Client: A phenylalanine stands out on one helix of this site, with an arginine a turn away. The target is a MobA-like NTP transferase domain-containing protein from Paenibacillus, and the binder is a 92-residue minibinder.

Target sequence: MIALKIAGIYLAAGQSTRMGVSKVSRKLSLGVALGSVALAELERCGLAPLVVVVRADDKLEWLPPEIGEPGARRTETCLTAHLGLSFSLRCGLNAVLPHDPDAVVVALADQPFVTKDLVNRLIEAFRRTPGLDYAASSGNGTMMPPALFARSVFPSLQQLDGDRGAGRILNSSEFKGAVIEDDTPLFAMDADTEGDFLNVQRQWLLQNTRQEDFTGK

Starting binder: MSDDRRDRRFERFGERWERIIEELEAIVRELAEDGDDDSREILKELLEVLAEGLSKVAKMIKRVKDPRLRAILLKAYIAMDRLANEIARILR

Predicted starting complex, target first:
Amino acid sequence: MIALKIAGIYLAAGQSTRMGVSKVSRKLSLGVALGSVALAELERCGLAPLVVVVRADDKLEWLPPEIGEPGARRTETCLTAHLGLSFSLRCGLNAVLPHDPDAVVVALADQPFVTKDLVNRLIEAFRRTPGLDYAASSGNGTMMPPALFARSVFPSLQQLDGDRGAGRILNSSEFKGAVIEDDTPLFAMDADTEGDFLNVQRQWLLQNTRQEDFTGK
Amino acid sequence: MSDDRRDRRFERFGERWERIIEELEAIVRELAEDGDDDSREILKELLEVLAEGLSKVAKMIKRVKDPRLRAILLKAYIAMDRLANEIARILR
Repeated sequence: MIALKIAGIYLAAGQSTRMGVSKVSRKLSLGVALGSVALAELERCGLAPLVVVVRADDKLEWLPPEIGEPGARRTETCLTAHLGLSFSLRCGLNAVLPHDPDAVVVALADQPFVTKDLVNRLIEAFRRTPGLDYAASSGNGTMMPPALFARSVFPSLQQLDGDRGAGRILNSSEFKGAVIEDDTPLFAMDADTEGDFLNVQRQWLLQNTRQEDFTGK
Repeated sequence: MSDDRRDRRFERFGERWERIIEELEAIVRELAEDGDDDSREILKELLEVLAEGLSKVAKMIKRVKDPRLRAILLKAYIAMDRLANEIARILR
């Protein structure tokens, strides 16, 4: 059996919030930054390399300790991130291509509830389906990140326009894809707006409450 | 016929870019090997020029509709981005 080489691209170069604070650096709880949650999950998926794409002004204080092999996680600066998500993706792809991967997994740092199990299902769909061009996550019938793209799709990823992600590829009859549907798509929660962030923070706190005084006494 | 002339012009433009980037890569490698303060200052200035160029090329990529010109701009962007990140790693 020939081992497939699967790289990861973690897009963390979204716009800074007001007051210059990076969105990915905002705290969900004490010691837990928005961008750190899904990154920790991706580090457990055997992605080599795992490239974290950041803004030039990111101080990287939100990055958790590395879990995997030294050097497996890399940070790449995207000097053009402010011009659209496609440029962040190009920067990430440019960084993984010298490693000659068979596929890349693309995930967004503002989707903190993406799990290693979801990502592993994308990887397994690719492993088990010869000729697959992509595998995409779907919540309530809508395809969205995280997604896996085979090497056959890399030129098309390089050509994406503007702020639209890979949706053009996922809707094209040119490519053969698999869809990993999630019945309760918590992974689809993102932190685009201030209200979205507060909803994400509430969900995080609810999931991470460890003790309740059931008796109320 | 005019399409053929434009095609050859785009091909020559792409070849010029490739040669320019190769020369810059060689210069970066030489400056990294030297490692002195003057060499590091030249690398900082080159990074600033690349950052400005990347911004301009990225904006052209957003506007240009001709797929052949766009492909050349994408190749230029990719090469410049790799070089800029290489310089950034050297300076760190």

How do they meet?

Consultant: Every structure here, and every gain, loss or unchanged result, is a computed estimate rather than a measurement. That phenylalanine is the target's Phe87, covered by Ala58, Ile61 and Lys62 from binder helix 2 and Tyr77 from helix 3. Helix 3 also runs past the target's Arg90 and Asn94. Two target loops flank this patch, one carrying Leu79 and Thr80, the other Leu160 through Arg164.

Client: What does Ile61→Leu + Asn85→Arg do to the binder?

Consultant: Predicted binding is weaker, so the starting design stays. Ile61 rests against the target's Phe87, and Asn85, on helix 3, hydrogen-bonds to the backbone of target Thr77. The variant cannot be placed reliably. Arginine may be too long for that bond, but neither substitution can be blamed separately.

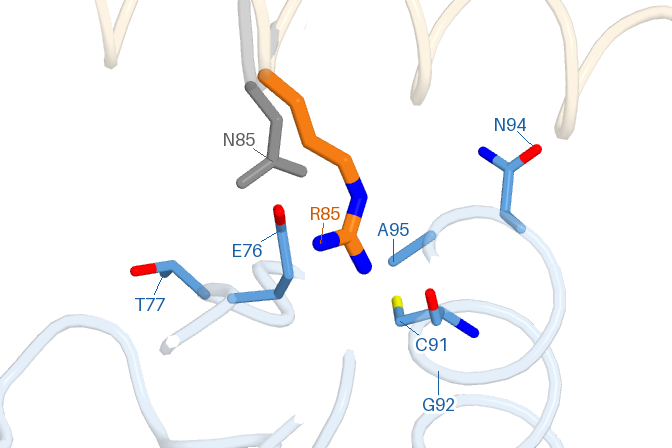
Asn85→Arg laid onto the earlier design's pose, with the old side chain gray, the new one orange and target residues, including Glu76, Thr77 and Asn94, blue. The close-ups each come from a single predicted structure, whose polar contacts are dashed; only those that persist from model to model count as bonds in the text.

Client: And Leu74→Trp + Asp81→Asn, both on helix 3?

Consultant: Predicted binding is much stronger, making this the best design so far. Leu74 lies against the target's Arg90 and Gln159. Tryptophan keeps Arg90, reaches Phe87 and hydrogen-bonds to the Leu160 backbone, as its broad ring and NH group allow. Binder position 81 loses its charge and trades a hydrogen bond with target Asn94 for one with the Thr77 backbone.

Elsewhere, binder Lys62 gains a salt bridge to target Asp163. Binder Arg70 escapes the like charge of target Arg90, though it loses its bond to Gln159 and its salt bridge to Asp161. The credit belongs to the pair, and both carry forward.

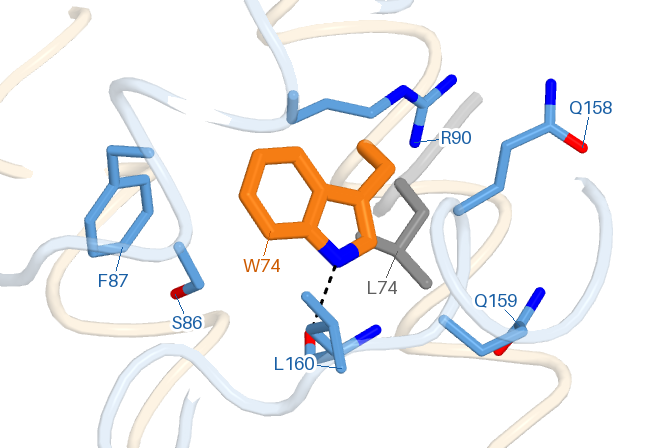
Leu74→Trp beside the target's Phe87, Arg90, Gln159 and Leu160.

Client: What about Ile78→His, on the same helix?

Consultant: It weakens predicted binding, and isoleucine stays. Either side chain touches the target's Arg90 and Asn94, but with histidine, binder Trp74 loses its backbone bond, and binder Ile61 and Lys62 lose contact with target Phe87 and Gly162, respectively. A flat, polar ring may seat the helices less well.

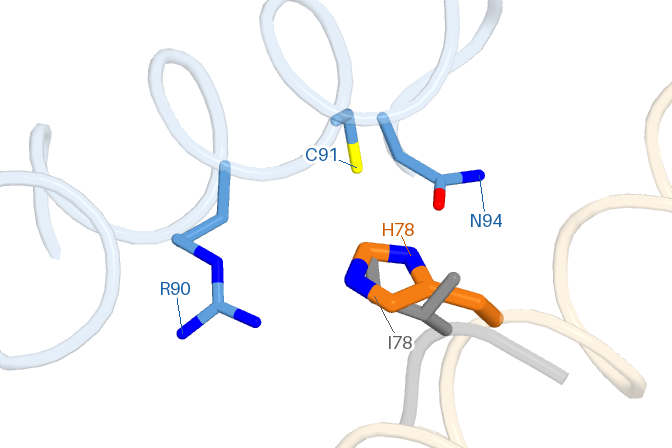
Ile78→His with the target's Arg90, Cys91 and Asn94.

Client: How does Glu18→Arg fare?

Consultant: Predicted binding is essentially unchanged, and the substitution is not kept. This position is on helix 1, where neither residue keeps any lasting contact with the target, which probably explains why reversing the charge matters so little.

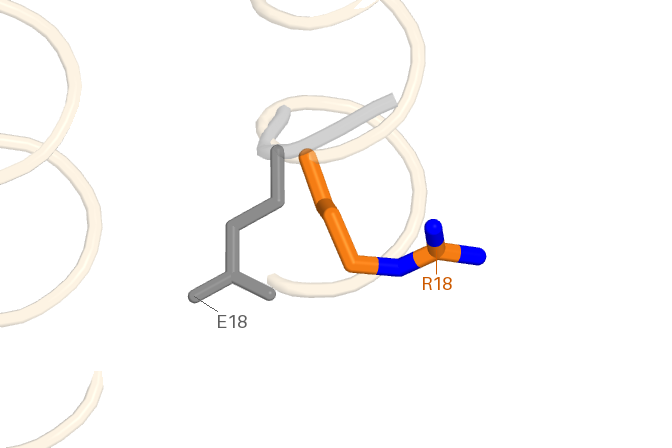
Glu18→Arg, with no target residue near enough to draw.

Client: What happens with Leu54→Glu, on helix 2?

Consultant: Binding is predicted to be much weaker, so leucine remains. Leu54 makes a hydrophobic contact with the target's Leu79, while the glutamate variant has no dependable bound arrangement. The likely cost is stripping water from a charged group to set it against a nonpolar side chain.

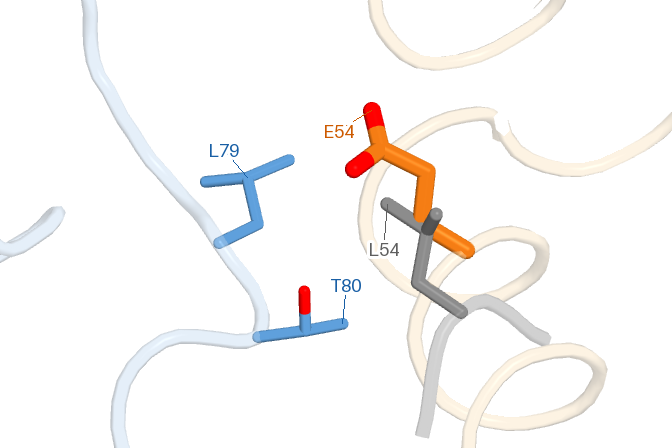
Leu54→Glu next to the target's Leu79 and Thr80.

Client: And Ser55→Ile + Asn81→Tyr?

Consultant: This pair gives far weaker predicted binding and is dropped. Ser55, on helix 2, only grazes the target's Thr80 and Leu83, while Asn81 bonds to the target's Thr77 backbone. How the variant would sit is uncertain. Both replacements are bulkier, so crowding is plausible at either position.

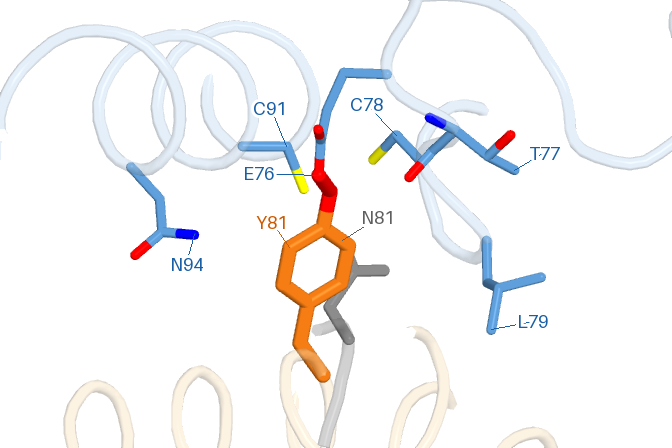
Asn81→Tyr among the target's Thr77, Leu79, Cys91 and Asn94.

Client: What does Arg70→Lys do, on helix 3?

Consultant: Predicted binding comes out weaker, so arginine stays. Both residues lie against Asp161 in the target's loop, and lysine adds a salt bridge to it. That would ordinarily look favorable, so the contacts do not explain this result.

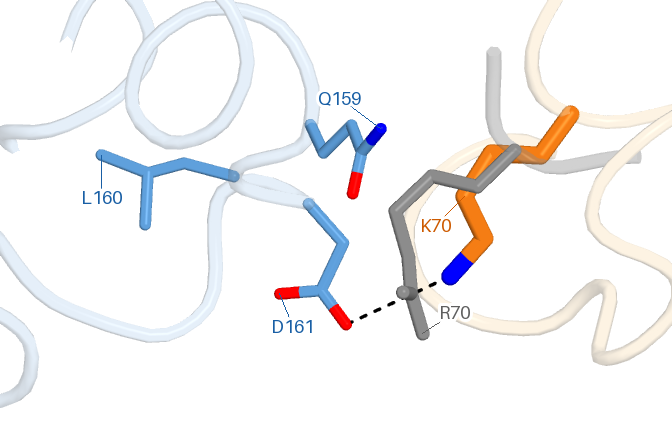
Arg70→Lys near the target's Gln159, Leu160 and Asp161.

Client: How about Leu54→Ala?

Consultant: The prediction is weaker binding, and Leu54 is retained. Alanine only brushes the target's Leu79 and Thr80. Binder Asn81 picks up contacts with Leu79, but binder Asn85 loses a hydrogen bond to target Glu76. Together with the glutamate variant, this suggests position 54 needs both hydrophobic character and enough length to reach Leu79.

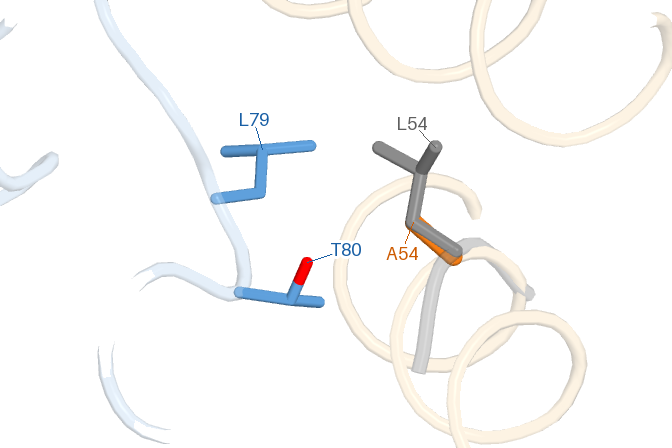
Leu54→Ala facing the target's Leu79 and Thr80.

Client: And Ala58→Gly + Ala71→Gln?

Consultant: Together they weaken predicted binding, and neither is kept. Ala58 sets its methyl group against the target's Thr80 and Phe87, whereas glycine just skims Leu83 and Phe87. On helix 3, position 71 goes from no stable contact to a faint one with target Gln159. Lost packing or a more flexible helix could be responsible, but the effect of glycine is not isolated.

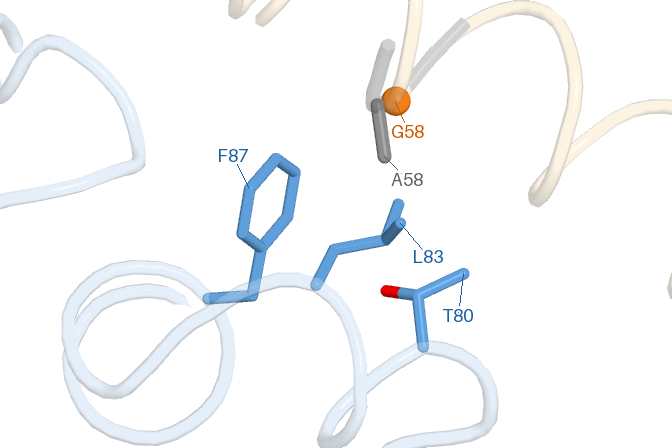
Ala58→Gly with the target's Thr80, Leu83 and Phe87.

Client: What comes of Asn85→Ser?

Consultant: Predicted binding is stronger, and this becomes the best design so far. Serine gives up asparagine's hydrogen bond to the target's Glu76 but still touches Thr77 and bonds to its backbone. Binder Asn81 gains a bond to the backbone of target Leu79, and the binder's terminal Arg92 reaches target Leu60 and the Asp58 backbone. The shorter side chain may let the end of helix 3 settle closer to this strand.

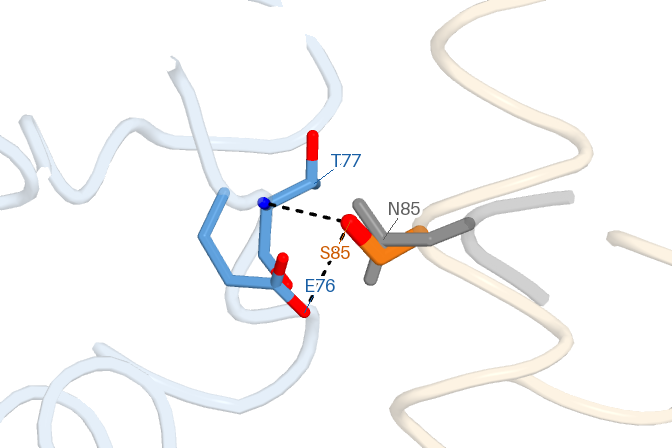
Asn85→Ser beside the target's Glu76 and Thr77.

Client: And next door, Ala84→Leu?

Consultant: Modelled binding is much weaker, so leucine is not adopted. Ala84 sits against the target's Leu79, and with leucine no trustworthy placement emerges. Although the partner is hydrophobic, there is probably too little room for a larger side chain.

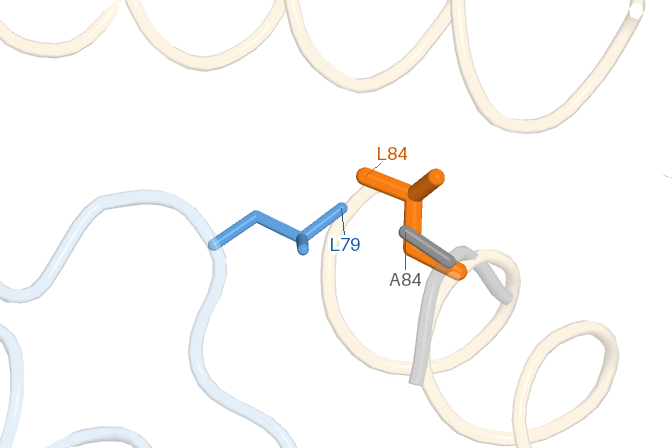
Ala84→Leu opposite the target's Leu79.

Client: What about Ala84→Gly?

Consultant: That strengthens predicted binding, and glycine joins the best design so far. Contact with the target's Leu79 becomes marginal. Binder Lys62 gains packing against target Asp163, while binder Ile61 leaves Phe87. Glycine usually costs a helix some stability, but the order here, glycine over alanine over leucine, suggests a close approach where even a methyl group gets in the way.

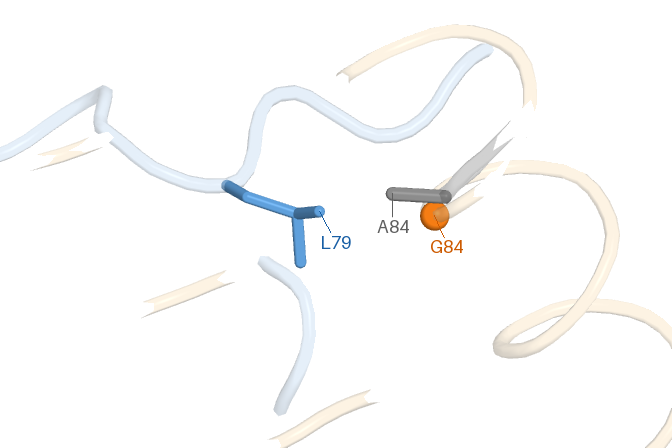
Ala84→Gly opposite the target's Leu79.

Client: How does Ala58→Phe + Ser85→His turn out?

Consultant: Predicted binding is far weaker, and the pair is discarded. Phe58 keeps the target's Phe87 but exchanges Thr80 for Arg90. His85 keeps serine's contacts, touches target Glu76 and bonds to the Thr77 side chain. The binder shifts, however. Despite new contacts along helix 2, its Lys59 and Lys62 lose their hold on target Leu83, and Lys62 also leaves Phe87. The large ring at 58 may force that shift, though histidine could contribute.

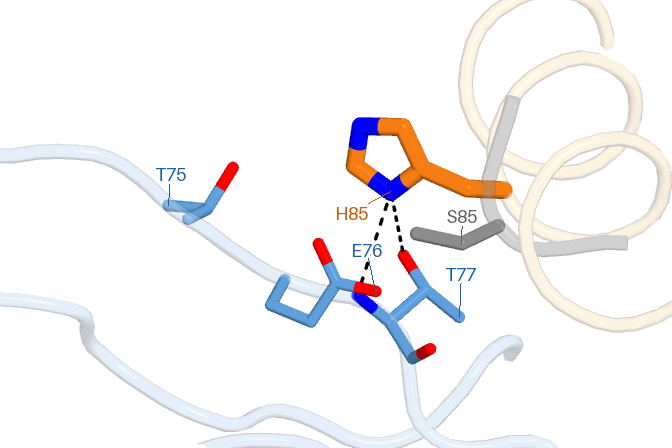
Ser85→His alongside the target's Thr75, Glu76 and Thr77.

Client: And Ala58→Gly + Arg70→Lys?

Consultant: Predicted binding stays about level, and neither carries forward. Gly58 again has only glancing contact with the target's Leu83 and Phe87. Lys70 forms a salt bridge with target Asp161 and avoids arginine's closeness to the positive Arg164, while binder Lys62 loses packing on that loop. Each substitution appears in an earlier variant with weaker predicted binding, so their effects may depend on the surrounding sequence. The contacts do not settle why.

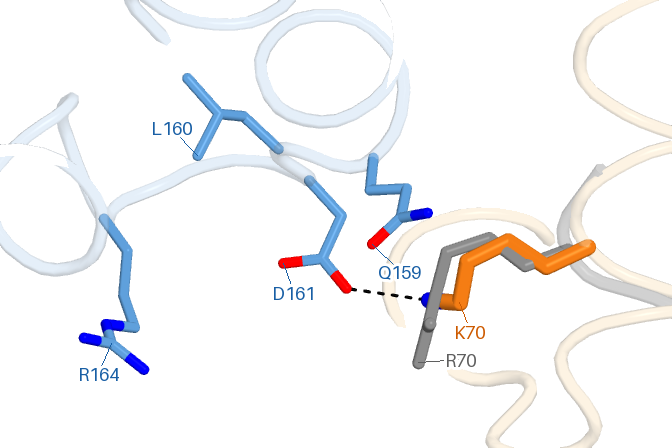
Arg70→Lys near the target's Gln159, Asp161 and Arg164.

Client: What does Ser85→His do alone?

Consultant: On its own it makes predicted binding weaker, so serine stays. Histidine again adds contacts with the target's Glu76 and Thr77, and binder Arg70 gains a salt bridge to Asp161. But binder Trp74 loses its bond to target Leu160, and binder Ile78 and Lys62 lose packing on Arg90 and Asp163, respectively. Bulk at one end of helix 3 may disturb the fit farther along. The drop is smaller than with Phe58 included, suggesting that the phenylalanine adds harm of its own.

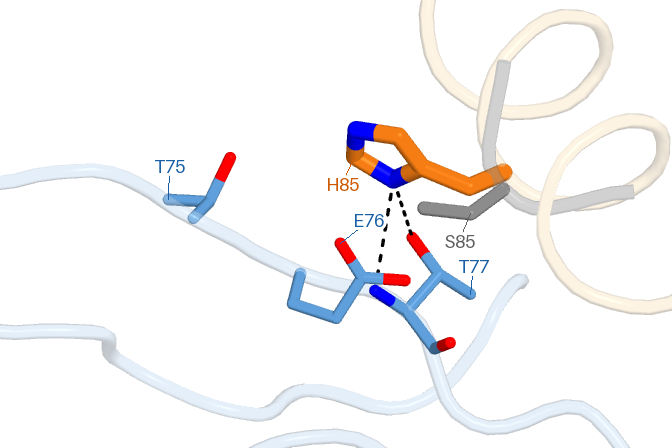
Ser85→His with the target's Thr75, Glu76 and Thr77.

Client: What about Trp74→Phe + Ile78→Lys?

Consultant: There is no clear change in predicted binding, and the pair is not kept. Phe74 lies on the target's Arg90 and Gln159, without tryptophan's Phe87 contact or backbone bond. Lys78 keeps target Asn94 but not Arg90. Meanwhile, binder Arg70 bonds to target Gln159 and Asp161, and binder Tyr77 reaches Arg90, which may offset the losses.

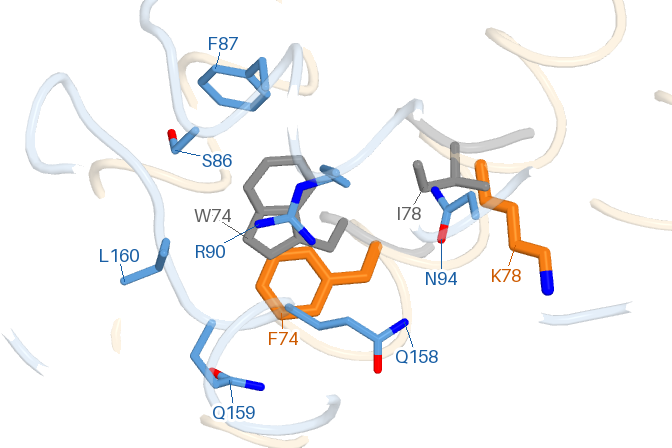
Trp74→Phe + Ile78→Lys among the target's Phe87, Arg90, Asn94 and Gln159.

Client: Which design is best overall?

Consultant: The one carrying Leu74→Trp + Asp81→Asn + Ala84→Gly + Asn85→Ser. Its predicted binding is much stronger than that of the starting design, and its interface is modelled with confidence.

Final binder: MSDDRRDRRFERFGERWERIIEELEAIVRELAEDGDDDSREILKELLEVLAEGLSKVAKMIKRVKDPRLRAILWKAYIAMNRLGSEIARILR

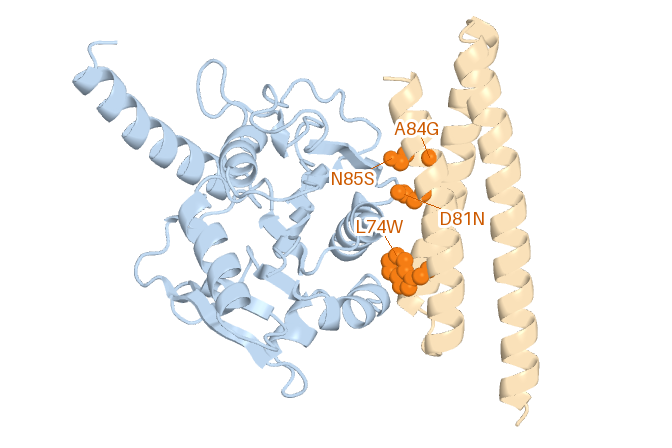
The whole final complex, with the target pale blue, the binder pale orange and side chains that differ from the start as orange spheres.

Client: So what does this target want from a binder?

Consultant: The predictions favor close packing around the target's Phe87, supplied by binder Ala58, Lys62, Trp74 and Tyr77. Lys62 also pairs with target Asp163, and Trp74 bonds to the Leu160 backbone, although phenylalanine at 74 does about as well when accompanied by Lys78. Beside Trp74, isoleucine at 78 is preferred to histidine. At binder position 54, they favor a hydrophobic side chain long enough to reach target Leu79.

Where helix 3 passes the target's Thr77 and Leu79, they favor compact residues: glycine at 84, serine at 85 and asparagine at 81, the last supported only jointly with Trp74. Both polar side chains find hydrogen-bond partners in the target's backbone.

They disfavor a negative charge or a short side chain at 54, bulk at 84 and 85, and probably a large ring at 58. An added salt bridge or hydrogen bond, as at 70 or 85, does not by itself mean stronger predicted binding, so each substitution is best judged by how the whole interface responds.